The target is a HAD family hydrolase from Streptomyces, a member of a large enzyme superfamily that includes many phosphatases. The sequence may cover only one domain of the full protein.

Target sequence: MAGAKVALQAVHKHENWVATTVTGNLKPNALLKLAAFKLDPYLDTEIGGYASDDDHRPALVRVAQKRAQAKHGTAFTRTNTVIIGDSLEDVRTGLEGGAAVIGVPSGKTSSRDLKEAGADVVLQNLEDVRQLLDAITSLAA

The site combines two strands, running through Trp17 to Val22 and Thr81 to Gly85, with a helix from Asn29 to Phe37. Much of it is greasy: Val18, Val82, Ile84, Leu34, Ala35 and Phe37 all offer nonpolar surface. Charge sits around it, positive at Lys33, Lys38, Arg57 and Lys108, negative at Asp86 and Asp90.

The binder is a minibinder of 64 residues. Its first strand, Arg8 to Gly13, lies between the two target strands and pairs with both through backbone hydrogen bonds. Leu14 follows in a loop and reaches the target's helix, while the binder's first helix rests Phe45 and Leu48 against that same helix.

Starting design: SNPDGAKRLLILGLGKSILTVDGDKLSVEDVEESNPMTPEQEARFFELARPVVEKLREENRRRQ

Backbone model:
């Protein structure tokens, strides 16, 4: 996902925003992938949702929300949770699991596909940091 | 600090991959097409994965 590192760096600087991952990978694999993408410094991987937690990916949104609440003392629900993803599975995970959805097209999943699946916002990439931050602010309140 | 002090949880979706170990050879398959690894990212993945795989093999031998 083009611009993911720059975007997560900006999110990481935001004191009130907590960033993590939800994935169908087992946690060790997820950590290796994040390190390979050079994104691991900008995510709290201890509060993420992984395949070892539940094989139903939308349920992992609740897992991450509960872990984030335990750590930060604030309830996280659909009203203040945003998922950012580039696949139809990411869109489904957000819609069924309880998050607003920002879709980012990939070579395999178009903007039209993401919108038709129900993404609340579609951004062409994550290189325009202000556009992403504005989308997050507008969707999670 | 942001004037909007509301806390938000931001989740990055991460595509599933299967790591296969065949002797000392590692291979990886992206089974979900979100966030496919580039050749450089794949090389870095294997570099990071190799010591983890070797540590797990050592632990398994000790249990036998």
């Amino acid at each position: 996902m083009a611009g993911a590192k720059v975007a997560l760096q900006a999110v990481h600087k935001h004191e009130n925003w907590v960033a993590t991952t939800v994935t169908g990978n087992l946690k060790p694999n997820a950590l290796l992938k994040l390190a390979a993408f050079k994104l691991d410094p900008y995510l709290d991987t201890e509060i993420g949702g992984y395949a070892s937690d539940d094989d139903h990916r939308p349920a992992l949104v609740r897992v991450a929300q509960k872990r984030a609440q335990a750590k930060h003392g604030t309830a996280f629900t659909r009203t203040n949770t945003v998922i950012i993803g580039d696949s139809l599975e990411d869109v489904r995970t957000g819609l069924e699991g309880g998050a607003a959805v920002i879709g980012v097209p990939s070579g395999k999943t178009s903007s039209r596909d993401l919108k038709e699946a129900g993404a609340d916002v579609v951004l062409q990439n994550l290189e325009d940091v202000r556009q992403l931050l504005d989308a997050i602010t507008s969707l999670a309140a | 600090s942001n004037p909007d002090g509301a806390k938000r949880l931001l989740i990055l979706g991460l595509g599933k991959s299967i790591l296969t170990v065949d002797g000392d050879k590692l291979s990886v398959e992206d089974v979900e097409e979100s966030n496919p690894m580039t050749p450089e990212q794949e090389a870095r993945f294997f570099e990071l994965a190799r010591p983890v795989v070797e540590k797990l093999r050592e632990e398994n031998r000790r249990r036998q």

Everything below, structures and outcomes alike, was computed by a prediction model rather than measured, and real binding may differ.

The D30N/L48Q mutant was a poorer predicted binder than the starting design, which remained the current lead. In the lead, the binder's Asp30 formed a salt bridge with the target's Lys33, and Leu48, on the first helix, packed against the target's Ala35. The model could not place either replacement with confidence. Glutamine's polar end may suit the nonpolar neighborhood of Ala35 less well than leucine, but the two mutations were not separated.

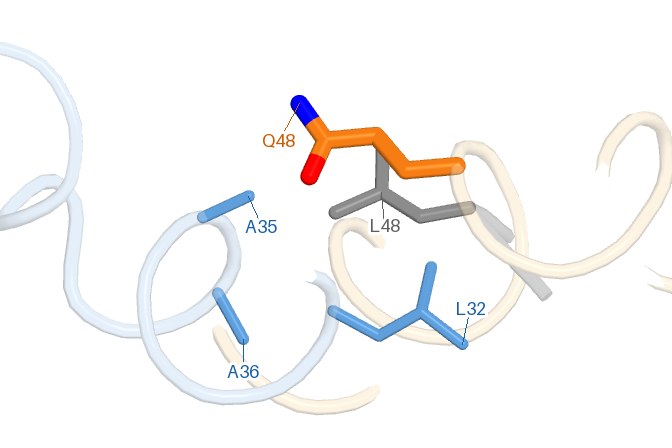
L48Q beside the target's Leu32, Ala35 and Ala36, with the old side chain in gray, the new one in orange and the target's residues in blue. In every panel, a dashed line is a polar contact in that particular model; some don't hold up in repeat predictions, and the text doesn't count them.

In the L14Y/G15D mutant, the pair of mutations was predicted to be harmful, so the lead did not change. Leu14 had packed against the target's Ala30, Lys33, Leu34 and Phe37, while its backbone bonded to Val22 and Thr23. The backbone of Gly15 had bonded to Asn25 and Lys33. No reliable placement emerged for the new residues. One plausible reason is that tyrosine brought a polar group to a spot lined largely by greasy side chains, though G15D may have contributed.

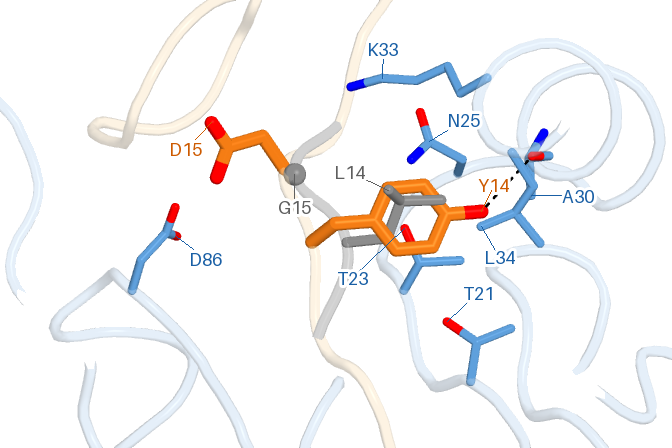
L14Y and G15D near the target's Ala30, Lys33, Leu34 and other nearby residues.

The P3S/N35F/Q41E mutant brought a predicted gain and became the current lead, carrying all its mutations forward. Position 3 had no lasting contact with the target before or after. At position 35, in the loop before the first helix, asparagine had offered a backbone hydrogen bond to Asp86. Phenylalanine kept it and also packed against Met1, Asp86, Pro105 and Ser106. Residue 41, on the helix, leaned on Phe37 either way, and the binder's unchanged Lys7 newly packed against His72. The contacts do not settle which mutation helped.

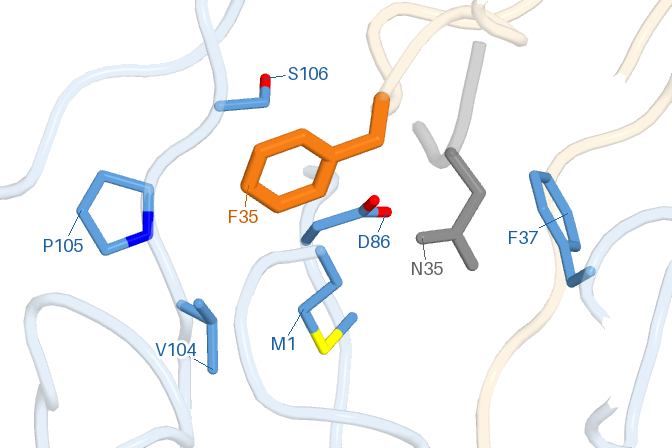
N35F beside the target's Met1, Asp86, Pro105 and Ser106.

S17N/F35M/F45H gave a large predicted loss, and the lead was kept. Ser17 had used its backbone to bond with the target's Asn25 and Asn29, and also bonded to Lys33. Phe35 had packed around Met1 and Asp86, and Phe45, on the helix, against Leu32, Lys33 and Ala36. All the replacements were placed too uncertainly to describe. Histidine is more polar than phenylalanine, which may have cost some nonpolar packing at position 45, but the harm cannot be assigned to one mutation.

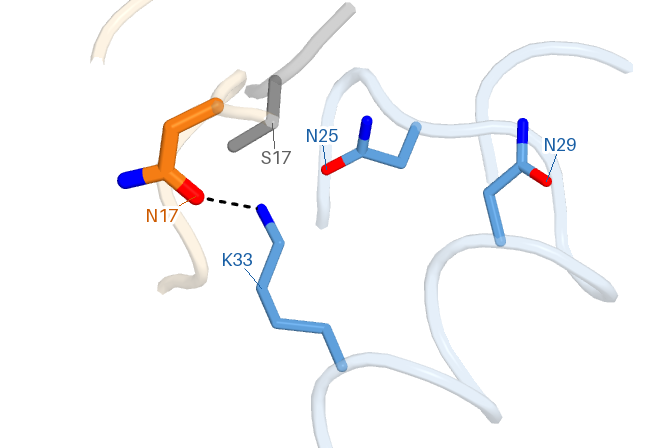
S17N near the target's Asn25, Asn29 and Lys33.

The S17N/D30L mutant was predicted to be harmless, scarcely different from the current lead, and was not carried forward. Asn17 kept the hydrogen bonds of Ser17 to the target's Asn25, Asn29 and Lys33. Leu30 could not replace the salt bridge that Asp30 had made with Lys33, and it found no stable contact of its own. Nearby, the backbone bonds of Leu14 and Gly15 traded partners between Thr23 and Lys33. That rearrangement may have offset the lost charge pairing.

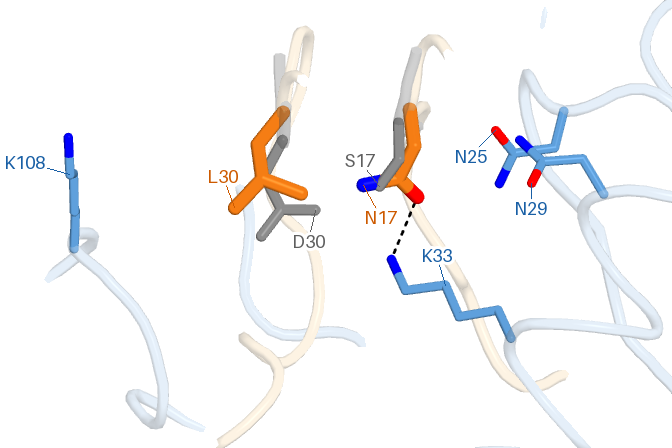
S17N and D30L near the target's Asn25, Asn29, Lys33 and Lys108.

With G13A/P36S, the design was a better predicted binder, and both mutations entered the current lead. Gly13 sits at the end of the first strand, where its backbone paired with the target's Ile84. Ala13 kept that pairing and added packing against Ile83 and Asp90. Pro36 had made no lasting contact, and Ser36 did little more than graze Phe37. Alanine's small nonpolar side chain may have added useful contact, although P36S was never tested apart from it.

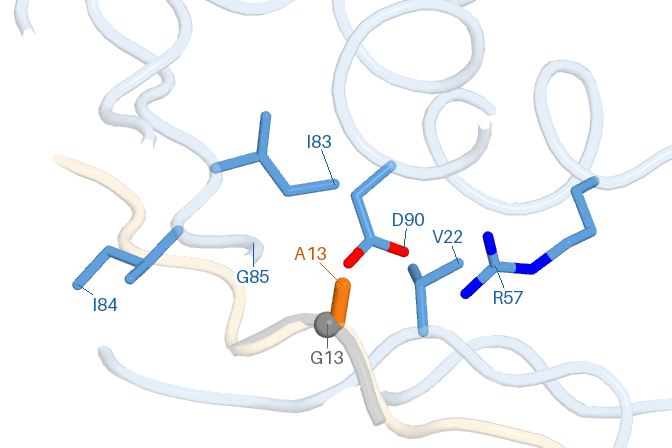
G13A near the target's Ile83, Ile84 and Asp90.

E32D, tested alone, was predicted to be harmful, leaving the lead as it was. Glu32 lies in the loop ahead of the first helix and formed a salt bridge with the target's Arg57. Aspartate carries the same charge and kept the bridge, but the neighboring Glu33 lost its backbone hydrogen bond to Ser87. Aspartate's shorter side chain may have required a small shift in the loop.

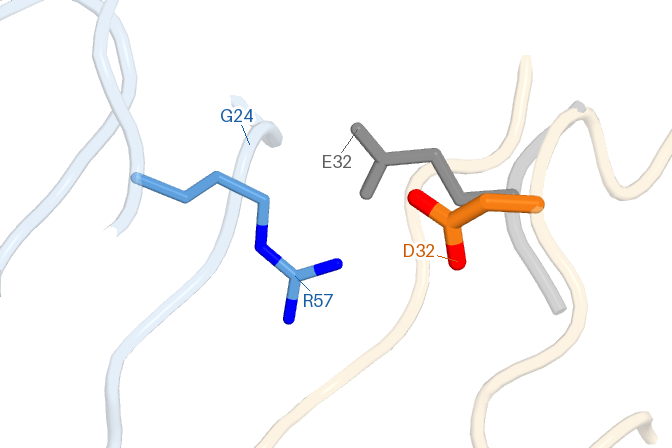
E32D beside the target's Gly24 and Arg57.

The A6Q/I11W/L14D mutant was a much poorer predicted binder, and none of it was kept. Ala6 had only brushed the target's Asn16 and Ala141. Ile11, in the middle of the strand, had packed against Thr21, Val22, Val61, Thr81 and Ile83, and Leu14 had filled its place beside Ala30, Leu34 and Phe37. The model settled on no trustworthy position for any of the new side chains. Tryptophan's bulk and aspartate's charge both look poorly matched to such surroundings, but their effects cannot be told apart.

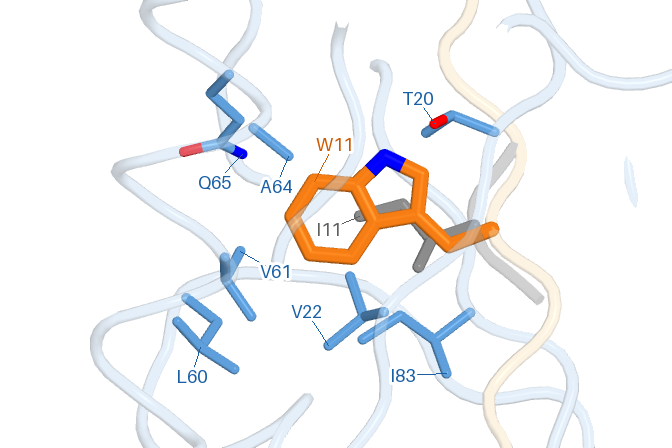
I11W near the target's Val22, Val61, Ile83 and other nearby residues.

F46L, another single mutation, brought a large predicted gain and joined the current lead. Residue 46 is on the first helix, and neither phenylalanine nor leucine had a lasting contact with the target. The only listed changes were losses: Glu33 gave up its backbone bond to Ser87 and its salt bridge with Lys108. The interface therefore does not explain the improvement. The smaller side chain may suit the binder's own packing better, but that is a guess.

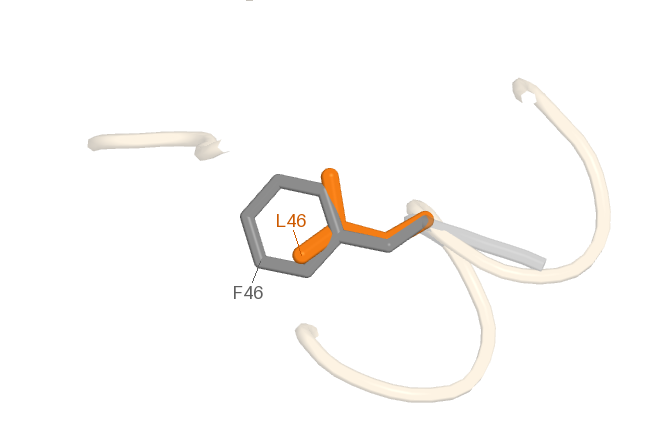
F46L on the binder, with no target residue close enough to be drawn.

L9A/L10T/E32R was predicted to be strongly harmful, and the lead stood. Leu9 had packed against the target's Val18, Gln65, Ala68, Phe76 and Thr81; Ala9 reached only Phe76 and Thr81. Leu10 had touched Val11, Ala19, Val82, Ile84 and Ile136, whereas Thr10 packed only against Ile84. The strand's backbone pairing survived at both positions. Arg32 came close to Arg57, placing like charges together. Lost nonpolar contact and this repulsion are both reasonable suspects.

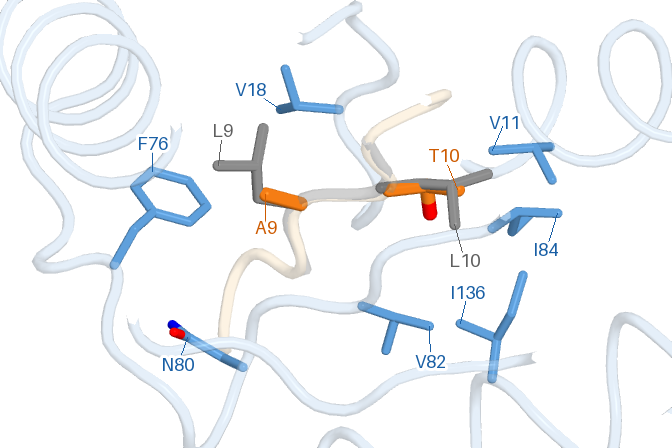
L9A and L10T near the target's Val11, Val18, Phe76, Val82 and Ile136.

The E33W/S34F/E41I mutant was also a far poorer predicted binder, so the lead was unchanged. Glu33 had lain against the target's Lys108, Ser34 had hydrogen-bonded to Asp90, and Glu41 had packed on Phe37. None of the replacements received a dependable placement. Each put a greasy side chain where a polar or charged one had been, which may have suited this mixed, partly charged edge poorly.

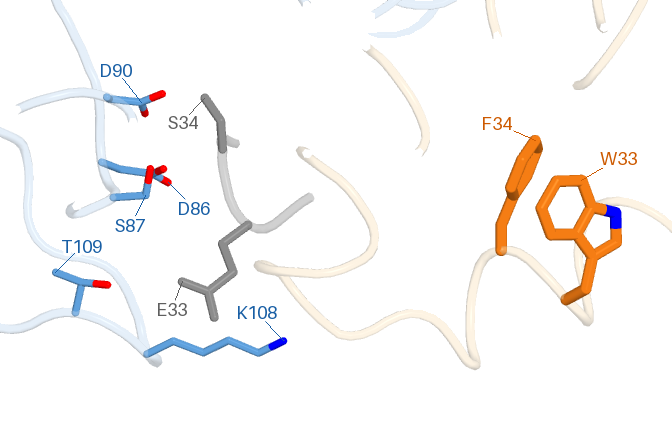
S34F and E33W laid onto the earlier design's pose, near the target's Asp86, Ser87, Asp90, Lys108 and Thr109.

For L10F/L14K, the prediction was a large loss, and neither mutation was retained. Phe10 still packed against the target's Val11, Ala19, Ile84 and Ile136, gained Leu8 and lost Val82. Lys14 kept the backbone bonds to Val22 and Thr23, but its side chain packed only against Leu34 and Phe37, giving up Thr23, Ala30 and Lys33. A positive charge close to Lys33 may be unwelcome, although the contribution of L10F remains unknown.

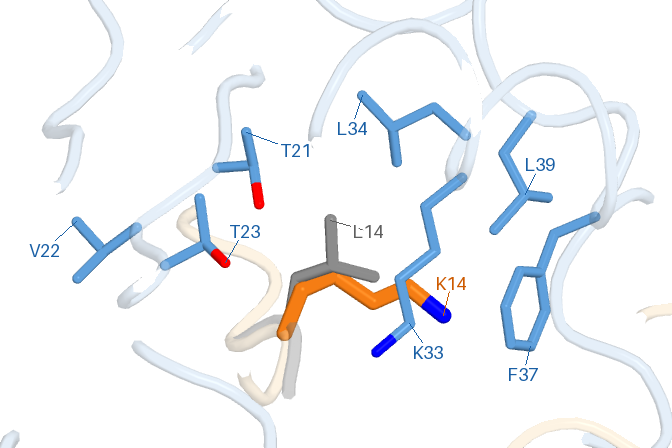
L14K near the target's Thr23, Lys33, Leu34 and Phe37.

S36G/A49F was a much poorer predicted binder than the current lead, which therefore stayed in place. Residue 36 grazed the target's Phe37 as either serine or glycine. Ala49, on the first helix, had barely met Leu32, and Phe49 packed against it properly. Glu33 also regained its salt bridge with Lys108, while Ser17 lost its backbone bond to Asn29. These mostly favorable changes do not account for so large a loss.

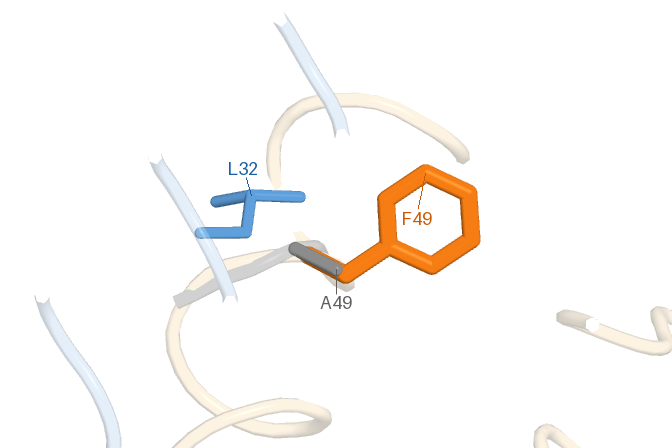
A49F beside the target's Leu32.

The G15N/E41Y mutant was predicted to be severely harmful and was set aside. Asn15 preserved the backbone bonds of Gly15 to the target's Asn25 and Lys33, and Tyr41 packed against Ala36 as well as Phe37. Elsewhere, Leu14 lost Phe37, Ser34 lost its bond to Asp90, and Phe35 lost Ile84. Both mutations added bulk, which may have disturbed these neighbors, but neither was tested alone.

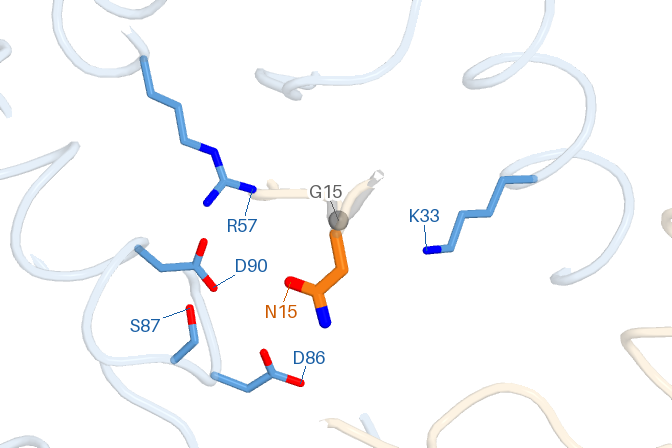
G15N near the target's Lys33, Arg57, Asp86, Ser87 and Asp90.

R8Q/L10N left the prediction about level with the current lead, which was retained. Arg8 had packed against the target's Trp17 and Ala140 and bonded to the backbone of Ala140. Gln8 lost that bond but packed against Trp17, Asn80 and Ile136. Asn10 gave up Val82 and Ile84 while keeping Val11, Ala19 and Ile136. Both residues preserved the strand pairing, which may have limited the cost of a polar side chain at position 10.

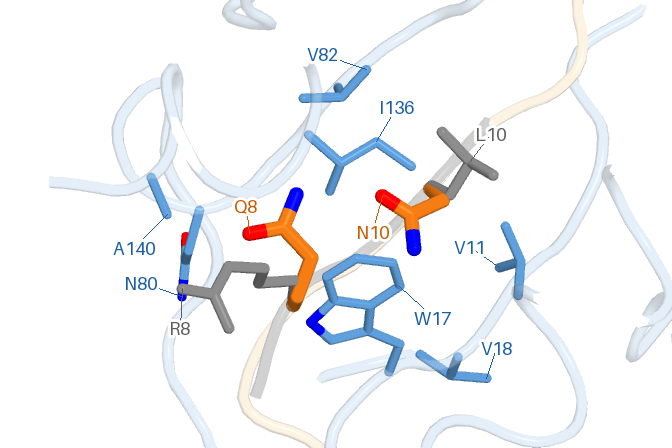
R8Q and L10N near the target's Val11, Trp17, Asn80, Ile136 and Ala140.

A13I/S34Y/F35R resulted in a large predicted loss, with no change to the lead. Ile13 kept Ala13's contacts with the target's Ile83 and Asp90 and added Thr93. Tyr34, however, lost the hydrogen bond from Ser34 to Asp90 and gained no stable contact. Arg35 only skimmed Met1, where Phe35 had packed against Met1, Ile84, Gly85 and Asp86 and had also bonded to Asp86 through its backbone. The lost contacts at positions 34 and 35 may explain part of the decline.

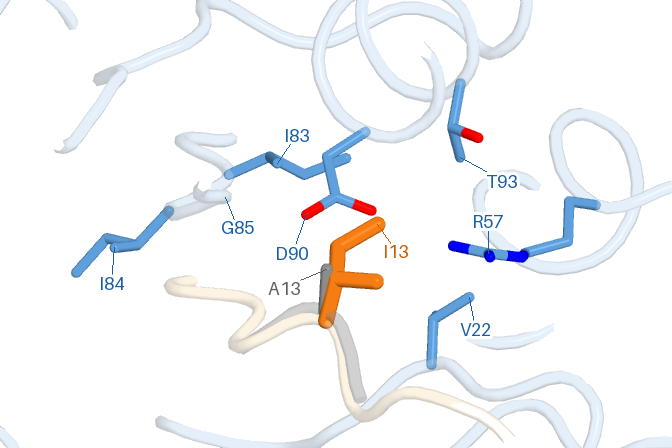
A13I near the target's Ile83, Asp90 and Thr93.

The S34H/L48M mutant was predicted to be far worse, and the lead was preserved. On contacts alone it looked richer: His34 bonded to the target's Arg57 and Asp90 and packed against Asp86, Ser87 and Asp90, while Met48 touched Ala36 in addition to Ala35. Phe35 did lose its packing against Ile84. Histidine's greater size may have crowded the loop, but the contacts give no firm explanation.

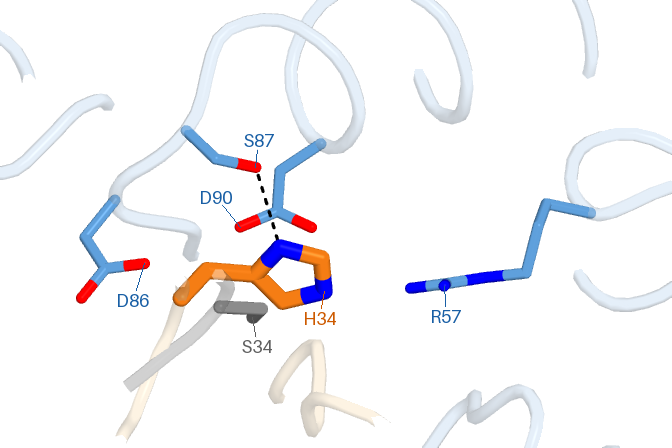
S34H near the target's Arg57, Asp86, Ser87 and Asp90.

A6S/F35N was predicted to be neutral, and the current lead was not replaced. Ser6 brushed the target's Asn16, much as Ala6 had. Asn35 gave up the packing of Phe35 against Met1, Ile84, Gly85 and Asp86, but packed against Phe37 and made backbone bonds to Lys33 and Asp86. Those new contacts may have compensated for the lost aromatic surface.

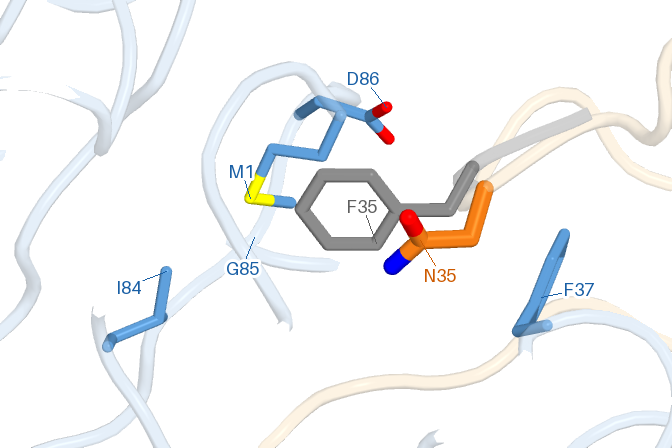
F35N near the target's Met1, Phe37, Ile84 and Asp86.

N2E/R8Y likewise produced no meaningful predicted change, and the lead held. Residue 2 had no lasting contact in either form. Tyr8 kept the backbone pairing with the target's Asn16 and Val18 and packed against Asn16, Trp17, Asn80 and Ala140, but lost Arg8's bond to the backbone of Ala140. Its aromatic surface may have made up for that bond.

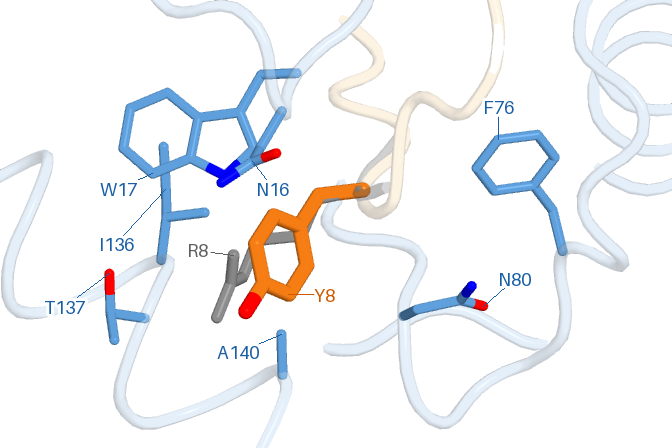
R8Y near the target's Asn16, Trp17, Asn80 and Ala140.

The best design overall was therefore the lead established by F46L. It carries P3S, N35F, Q41E, G13A, P36S and F46L, and is predicted to be a far better binder than the starting design.

Final design: SNSDGAKRLLILALGKSILTVDGDKLSVEDVEESFSMTPEEEARFLELARPVVEKLREENRRRQ

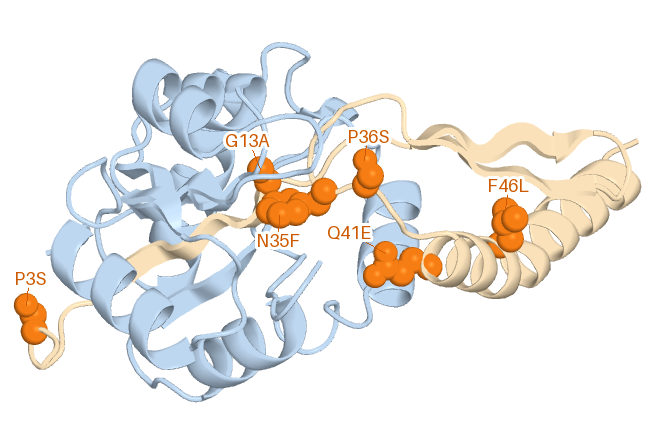
The whole final complex, with the target in pale blue, the binder in pale orange and the side chains that differ from the start as orange spheres.

Taken together, the predictions favor a binder strand that pairs with both target strands, with nonpolar side chains at its core. Leu9 and Ile11 fit that role, and the mutants that changed them fared much worse, though always with other mutations present. Position 10 is less clear: threonine and phenylalanine appeared in failing combinations, yet asparagine alongside R8Q was tolerated. Position 8 seems flexible, accepting arginine, glutamine or tyrosine. At position 13, small alanine came with a gain, while bulkier isoleucine appeared only in a strongly harmful combination.

Leu14 looks like an anchor on the target's helix. Tyrosine, aspartate and lysine there all accompanied losses, so a nonpolar side chain without charge is the safer choice. Gly15 is also best kept, since neither aspartate nor asparagine came through well, though neither was tested alone. Serine or asparagine seems acceptable at position 17, and the salt bridge from Asp30 to Lys33 appears dispensable, at least when S17N accompanies its loss.

In the loop facing Arg57, Asp86 and Asp90, the predictions favor glutamate at position 32, where even aspartate alone was harmful. They also favor small, polar serine at 34, since phenylalanine, tyrosine and histidine all came with large losses. Phe35 arrived with a gain, but asparagine did about as well alongside A6S, so an aromatic is not clearly required. On the first helix, it seems wise to keep Glu41, the nonpolar Phe45 and Leu48, and small Ala49, with the caution that their replacements were never tested alone. The clearest favorable mutation is leucine at position 46, away from the target: a binder may also need attention where it touches nothing.